Q: The target is a methyltransferase domain-containing protein from Roseobacteraceae: MCHAALASLPVTEPERVLDAGCGSGAMSAALLQDLPAPPELHLLDLSPQMLAEAAARLPLETIRHQGMLGGGPLPCPPFSRILCAHVIEHCPDPLPPLQWLHEHLAPCGQLILVVSKPHWCTALLRWRWGNAAYHPEQVLGLLQQSGFINVEIRPNRKGPPSRTSCGYLARRA

The starting binder is: DFDRFIREFFYEGDYESEEEWVEELVKGFDKLASEEEFKKFAKKLYKEYPDSVFGKWLKENRPDLLEN

In silico complex, binder last:
């Protein structure tokens, strides 16, 4: 018998969430609609303009970090959830950033990842900026190599976005 | 500017079809870039994705760009 279930799982502290490479804050805005209580929300981006834009967009106080994935450790406890959309496409080697994300998750923490797929639209980004794009099976392998477990492929809805990007859920043990 | 257009086009665009994507991209190139930039991109894209919606659009609407 589990005594924790009898304690009515009180949520007295917010979960700690990181939006890694947050851009304008779109991933965080979407997540906030699904959470029962506001999280302790951290934003990470190289661009101070993007951090300011994301903070202005979001209806709660944010803790902002200017930096990149694969840098030094963040000066905070691990996160129960990390959001990362369209970031590893910019990395020459995607493994160090993914390992960095894994290291910043608390035990049993969840990664929500979105990565571009090969397509004529993503070829524009490669032509202009050198961005990579990955098939879902490649991302699955990279996540497993980085130590993640319970990896799930979450395709976008039908239509053009389903052809240019894909979502993934993964956990730290 | 053109880089901002590309980011908004790709990451924030809400298009119902790939044909709509092509139309919006061409408009953006016309307004914010040179014919030479469009030609360079079109030639490289057609080589890699000749049977895509954009590749077919080029064949039908701008075959002149596929000669150089």
């Amino acid at each position: 018998m589990c005594h924790a279930a009898l304690a009515s799982l009180p949520v007295t502290e917010p979960e700690r969430v990181l939006d890694a490479g947050c851009g304008s804050g779109a991933m965080s805005a979407a997540l906030l609609q699904d959470l029962p209580a506001p999280p302790e929300l951290h934003l990470l981006d190289l661009s101070p303009q993007m951090l300011a834009e994301a903070a202005a967009r979001l209806p709660l106080e944010t803790i902002r970090h200017q930096g990149m994935l694969g840098g030094g450790p963040l000066p905070c406890p691990p996160f129960s959830r990390i959001l990362c959309a369209h970031v590893i496409e910019h990395c020459p080697d995607p493994l160090p950033p993914l390992q960095w994300l894994h290291e910043h998750l608390a035990p049993c923490g969840q990664l929500i990842l979105v990565v571009s797929k090969p397509h004529w639209c993503t070829a524009l980004l490669r032509w202009r900026w050198g961005n990579a794009a990955y098939h879902p099976e490649q991302v699955l392998g990279l996540l497993q190599q980085s130590g993640f477990i319970n990896v799930e492929i979450r395709p976008n809805r039908k239509g053009p976005p389903s052809r240019t990007s894909c979502g993934y859920l993964a956990r730290r043990a | 500017d053109f880089d901002r257009f590309i980011r908004e086009f790709f990451y924030e665009g809400d298009y119902e079809s790939e044909e709509e994507w092509v139309e919006e991209l061409v408009k953006g190139f016309d307004k914010l870039a040179s014919e030479e930039e469009f030609k360079k991109f079109a030639k490289k894209l057609y080589k890699e994705y000749p049977d895509s919606v954009f590749g077919k659009w080029l064949k039908e609407n701008r075959p002149d760009l596929l000669e150089n």

A: All structures and binding effects described here are computed, not measured.

Q: What comes of F to M at position 41 and F to L at position 54? Binder F41 touches target L124 and W127, and binder F54 touches target W120.

A: The pair is predicted to be neutral, so the starting binder remains the reference. M41 keeps target W127 but loses L124, while L54 still meets target W120. Other hydrophobic side chains apparently suffice.

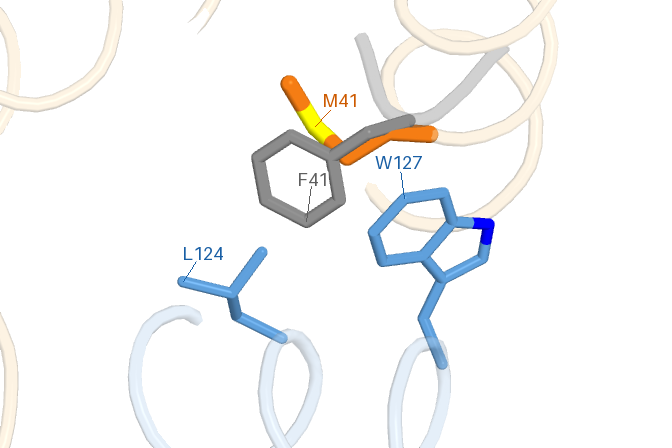
F to M at position 41 beside target L124 and W127, with the old side chain gray, the new orange and target residues blue. Each close-up shows one of several predicted models, with close polar atoms joined by dashes; the text goes by what most predictions agree on, which may be fewer bonds.

Q: What about K to E at position 40 and K to I at position 44? Only K44 has a steady partner, target W127.

A: Predicted affinity increases, and this variant becomes the reference. Both new residues and binder E37 touch target W127. Isoleucine may suit that ring better than lysine, though neither replacement is tested alone.

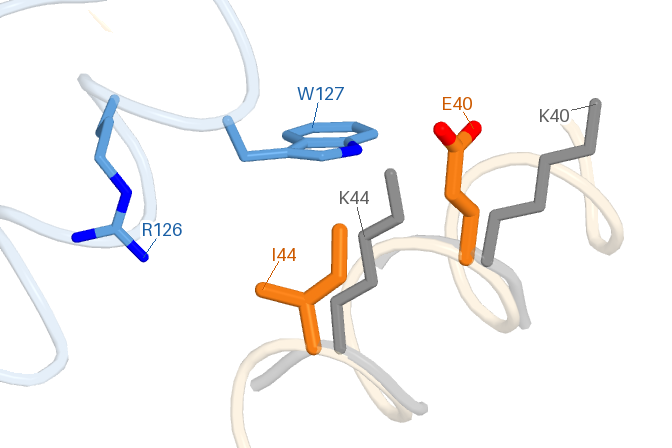
K to E at position 40 and K to I at position 44, with target R126 and W127.

Q: And F to Y at position 10, which lies against target C121, T122, L125 and T164?

A: The calculation favors it, making it the reference. Y10 keeps the first three contacts, meets target P161 and S162, and hydrogen bonds to target S116 and, through backbone, S162. The added hydroxyl probably anchors the ring.

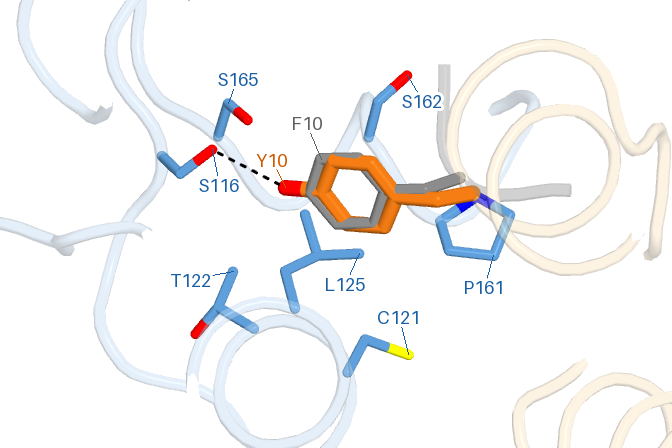
F to Y at position 10, with target S116, L125 and S162.

Q: How about F to N at position 2 and G to M at position 13? F2 touches target W127 and R128; G13 grazes target G159, P160 and P161.

A: Predicted affinity decreases sharply. N2 meets target W129, M13 has no steady partner, and binder D3 loses target R128 and W129. Lost aromatic surface or reduced loop flexibility could be responsible.

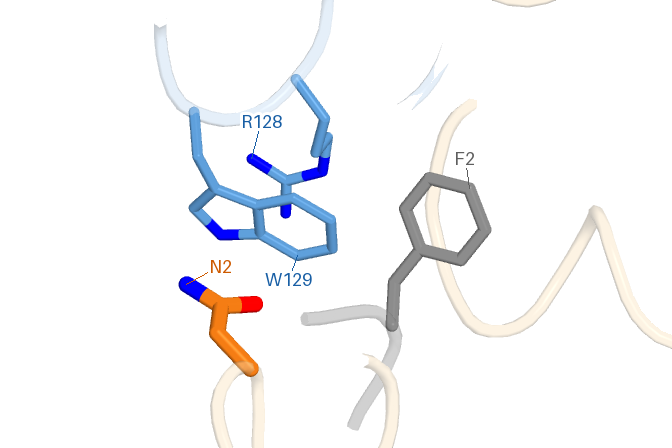
F to N at position 2, with target R128 and W129 and the old binder overlaid on the new pose.

Q: What of D to S at position 14, a loop residue without steady target contacts?

A: Predicted affinity is about unchanged, and the reference stands. Serine also finds no partner, which probably explains why.

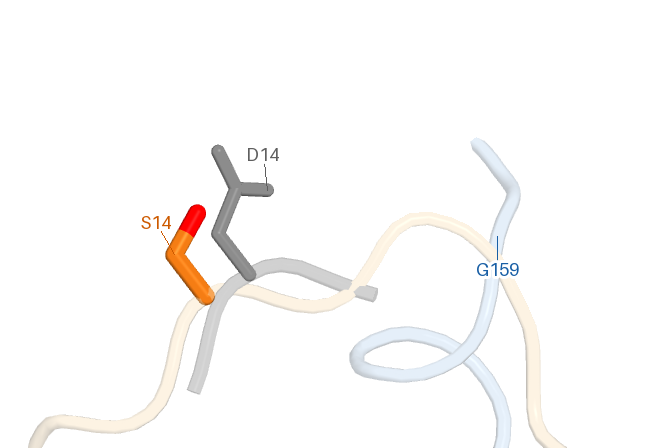
D to S at position 14, with target G159.

Q: And Y to N at position 10, where tyrosine bonds to target S116 and S162?

A: This is a much poorer predicted binder. N10 bonds to the backbone of target C121 and touches L125, but seems too small to replace the ring.

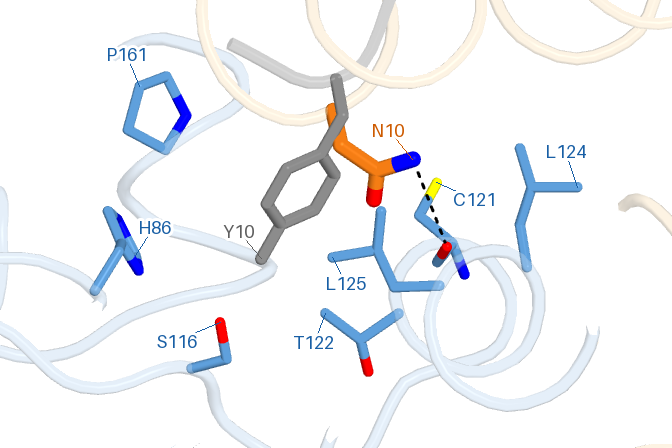
Y to N at position 10, with target S116, C121 and L125.

Q: What does W to R at position 21 do? Tryptophan contacts target H119, W120, C121, P161 and T164.

A: It is predicted to be neutral and is not kept. Arginine retains only target W120 and C121, suggesting that the other contacts are dispensable.

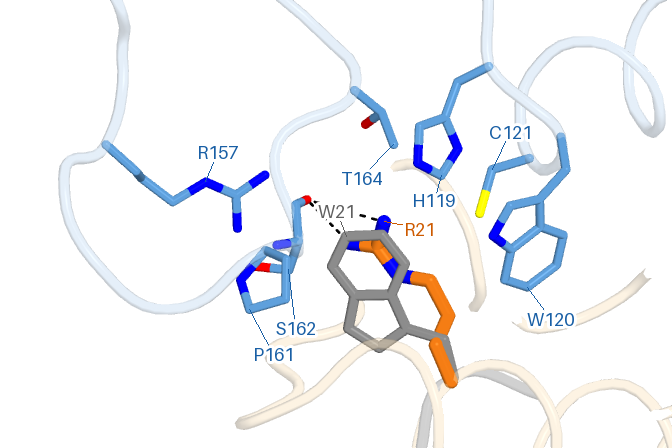
W to R at position 21, with target H119, W120 and C121.

Q: And E to D at position 37, which touches target W127 and forms a salt bridge with R128?

A: The calculation has no clear preference, so E37 stays. The shorter aspartate keeps target W127 but loses the bridge, which apparently contributes little.

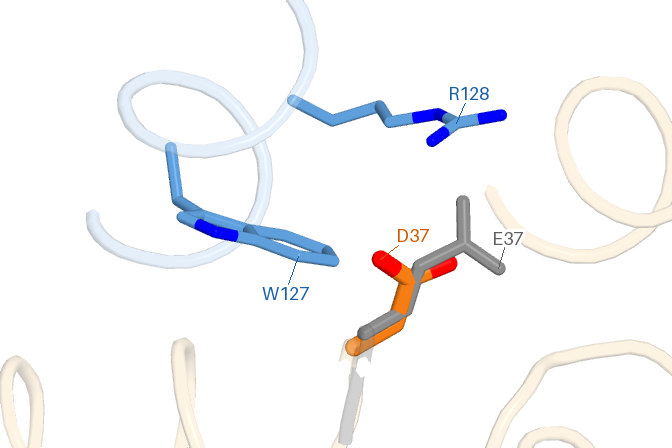
E to D at position 37, with target W127 and R128.

Q: What about Y to S at both positions 10 and 11? Y10 sits among target S116, C121, T122 and L125; Y11 touches target H86 and S162.

A: The pair is strongly disfavored by the calculation. S10 retains only target L125, and S11 has no steady contact. Serines probably leave this surface uncovered.

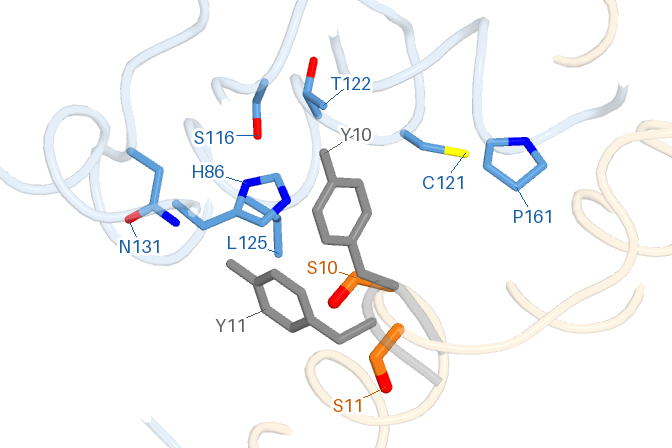
Y to S at positions 10 and 11, with target H86, S116 and L125.

Q: And E to V at position 18 with E to L at position 40? E18 hydrogen bonds to target H119 and W120; E40 touches target W127.

A: Predicted affinity decreases. V18 merely brushes target R163, as L40 does target W127. Valine's side chain cannot hydrogen bond, a plausible cause, although either replacement may contribute.

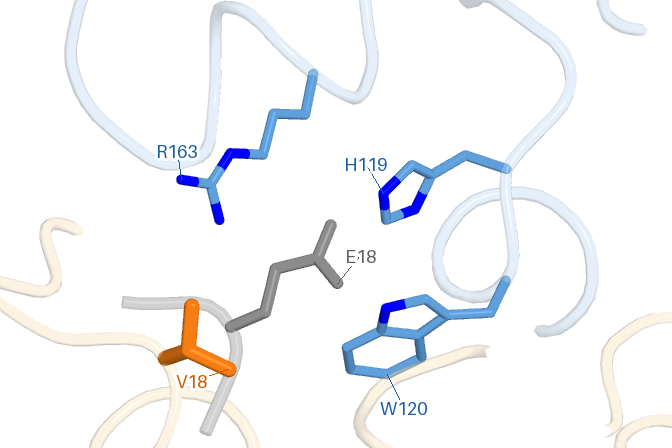
E to V at position 18, with target H119, W120 and R163.

Q: How about F to H at position 9, which rests against target W120, C121, L124 and P161?

A: It is predicted to be strongly deleterious. H9 only grazes target P161, and binder E18 loses its bond to target H119. Histidine is probably too polar for this hydrophobic patch.

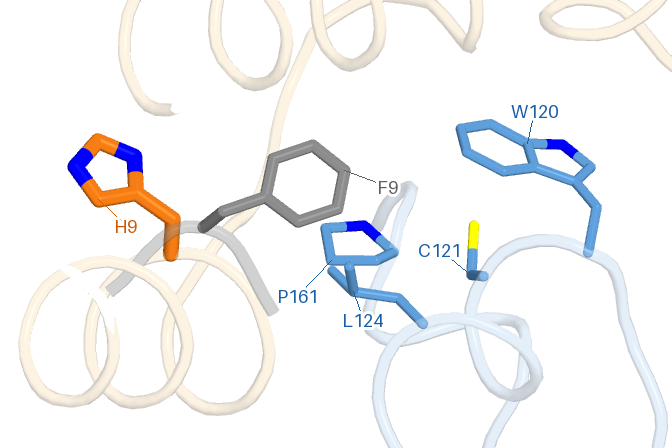
F to H at position 9, with target W120, C121, L124 and P161.

Q: What of Y to F at position 10 with W to I at position 21? Both old residues touch target C121 and P161, and Y10 bonds to target S116 and S162.

A: This variant is a poorer predicted binder. F10 lacks those bonds, I21 touches target W120 and P160, and binder F9 loses target W120 and C121. The earlier gain from tyrosine implicates the missing hydroxyl, though isoleucine may also matter.

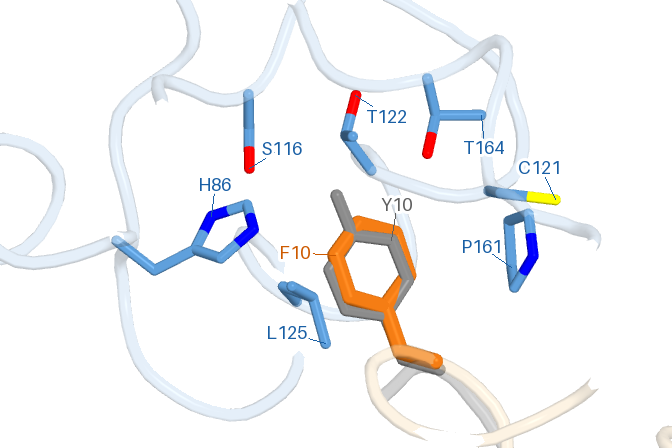
Y to F at position 10, with target S116, C121 and L125.

Q: And V to G at position 22 with E to Y at position 40? The old residues touch target W120 and W127, respectively.

A: Predicted affinity decreases greatly. Both contacts become marginal, and binder F2 loses target W127 and R128. Glycine may loosen the helix, but its effect cannot be separated from tyrosine's.

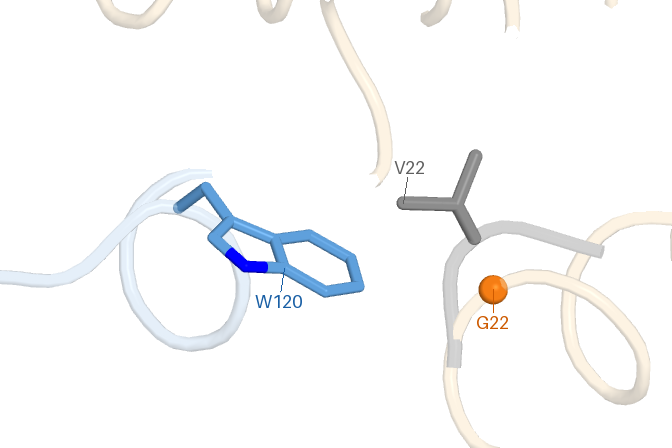
V to G at position 22, with target W120.

Q: What about Y to W at position 10 and Y to G at position 11, whose partners include target S116 and H86, respectively?

A: The calculation strongly disfavors this. W10 reaches target H86 and keeps L125, P161 and S162, but loses S116, C121 and T122; G11 hardly makes contact. A poorly fitting ring, glycine in a helix, or both could explain it.

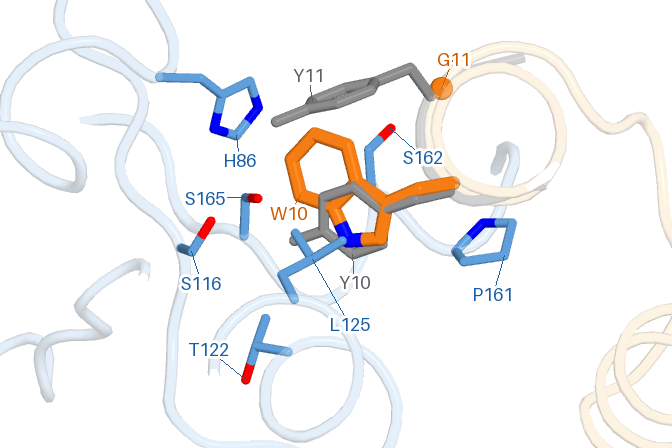
Y to W at position 10 and Y to G at position 11, with target H86, S116 and S162.

Q: And E to Q at position 18 with E to M at position 40? E18 bonds to target H119 and W120, while E40 meets target W127.

A: Together they are predicted to be deleterious. Q18 bonds only to target W120, and M40 just skims target W127. Negative charge may matter at either position.

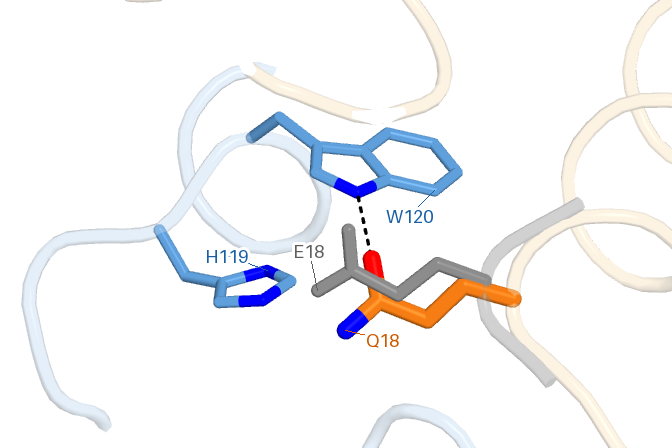
E to Q at position 18, with target H119 and W120.

Q: What does F to R at position 41 do, where the ring contacts target L124 and W127?

A: Predicted affinity decreases steeply. No reliable bound arrangement emerges, so new contacts are unknown. A charge probably suits this hydrophobic site poorly.

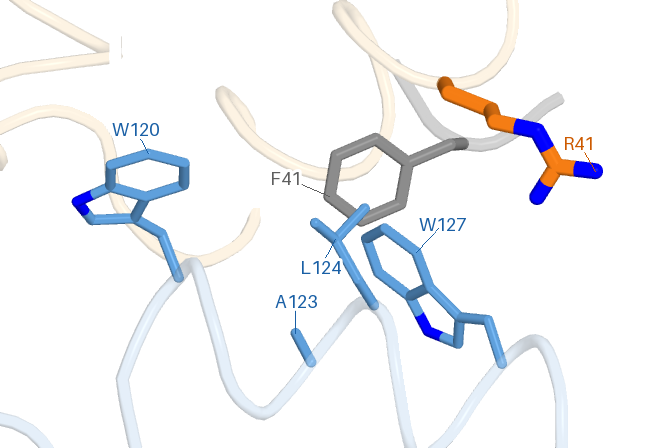
F to R at position 41, with target L124 and W127.

Q: How about R to Y at position 7 and W to M at position 21? R7 touches target W129; W21 lies against target H119, W120, C121, P161 and T164.

A: The pair is predicted to be beneficial and becomes the reference. Y7 lightly brushes target G23, S24, M50 and W129, while M21 meets target W120, C121 and P160. Binder Y10 gains target H86 and binder E18 gains target R163, although binder E12 nears the like-charged target E53. Flexible methionine may let neighbors settle, but neither replacement can be credited alone.

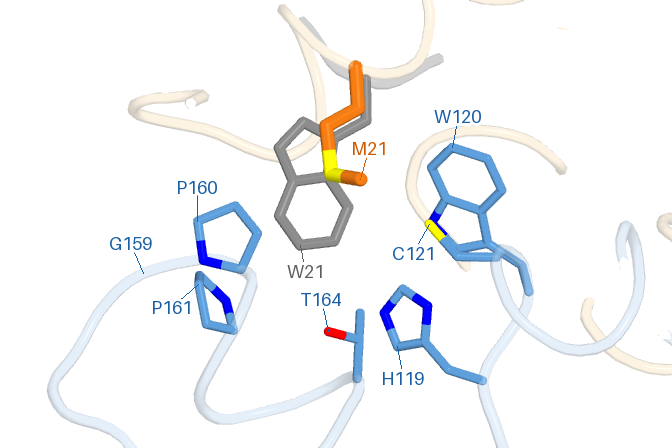
W to M at position 21, with target W120, C121 and P160.

Q: Which design is best overall?

A: That variant, a far better predicted binder than the start, carries Y7, Y10, M21, E40 and I44: DFDRFIYEFYYEGDYESEEEMVEELVKGFDKLASEEEFKEFAKILYKEYPDSVFGKWLKENRPDLLEN

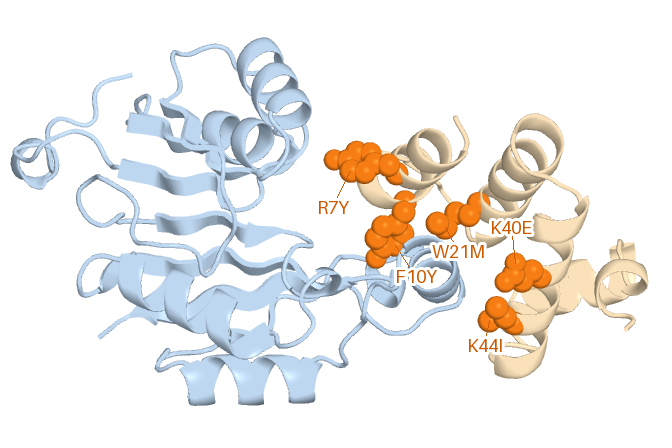
The final complex, with the target pale blue, the binder pale orange and changed side chains as orange spheres.

Q: What does this target want from a binder?

A: The predictions favor hydrophobic cover over target W120, C121, L124, L125 and W127, bordered by hydrogen bonds. In the binder, that means phenylalanine at position 9, tyrosine at 10 to reach target S116, and a hydrophobic residue at 41. Paired replacements less directly support aromatics at 2, 7 and 11, glutamates at 18 and 40, and nonpolar M21, V22 and I44. Positions 14, 21, 37 and 54 tolerate some change.

The predictions argue against histidine at 9, small polar residues at 10 and arginine at 41, and, less certainly, against helical glycines at 11 or 22 and removing both glutamates at 18 and 40.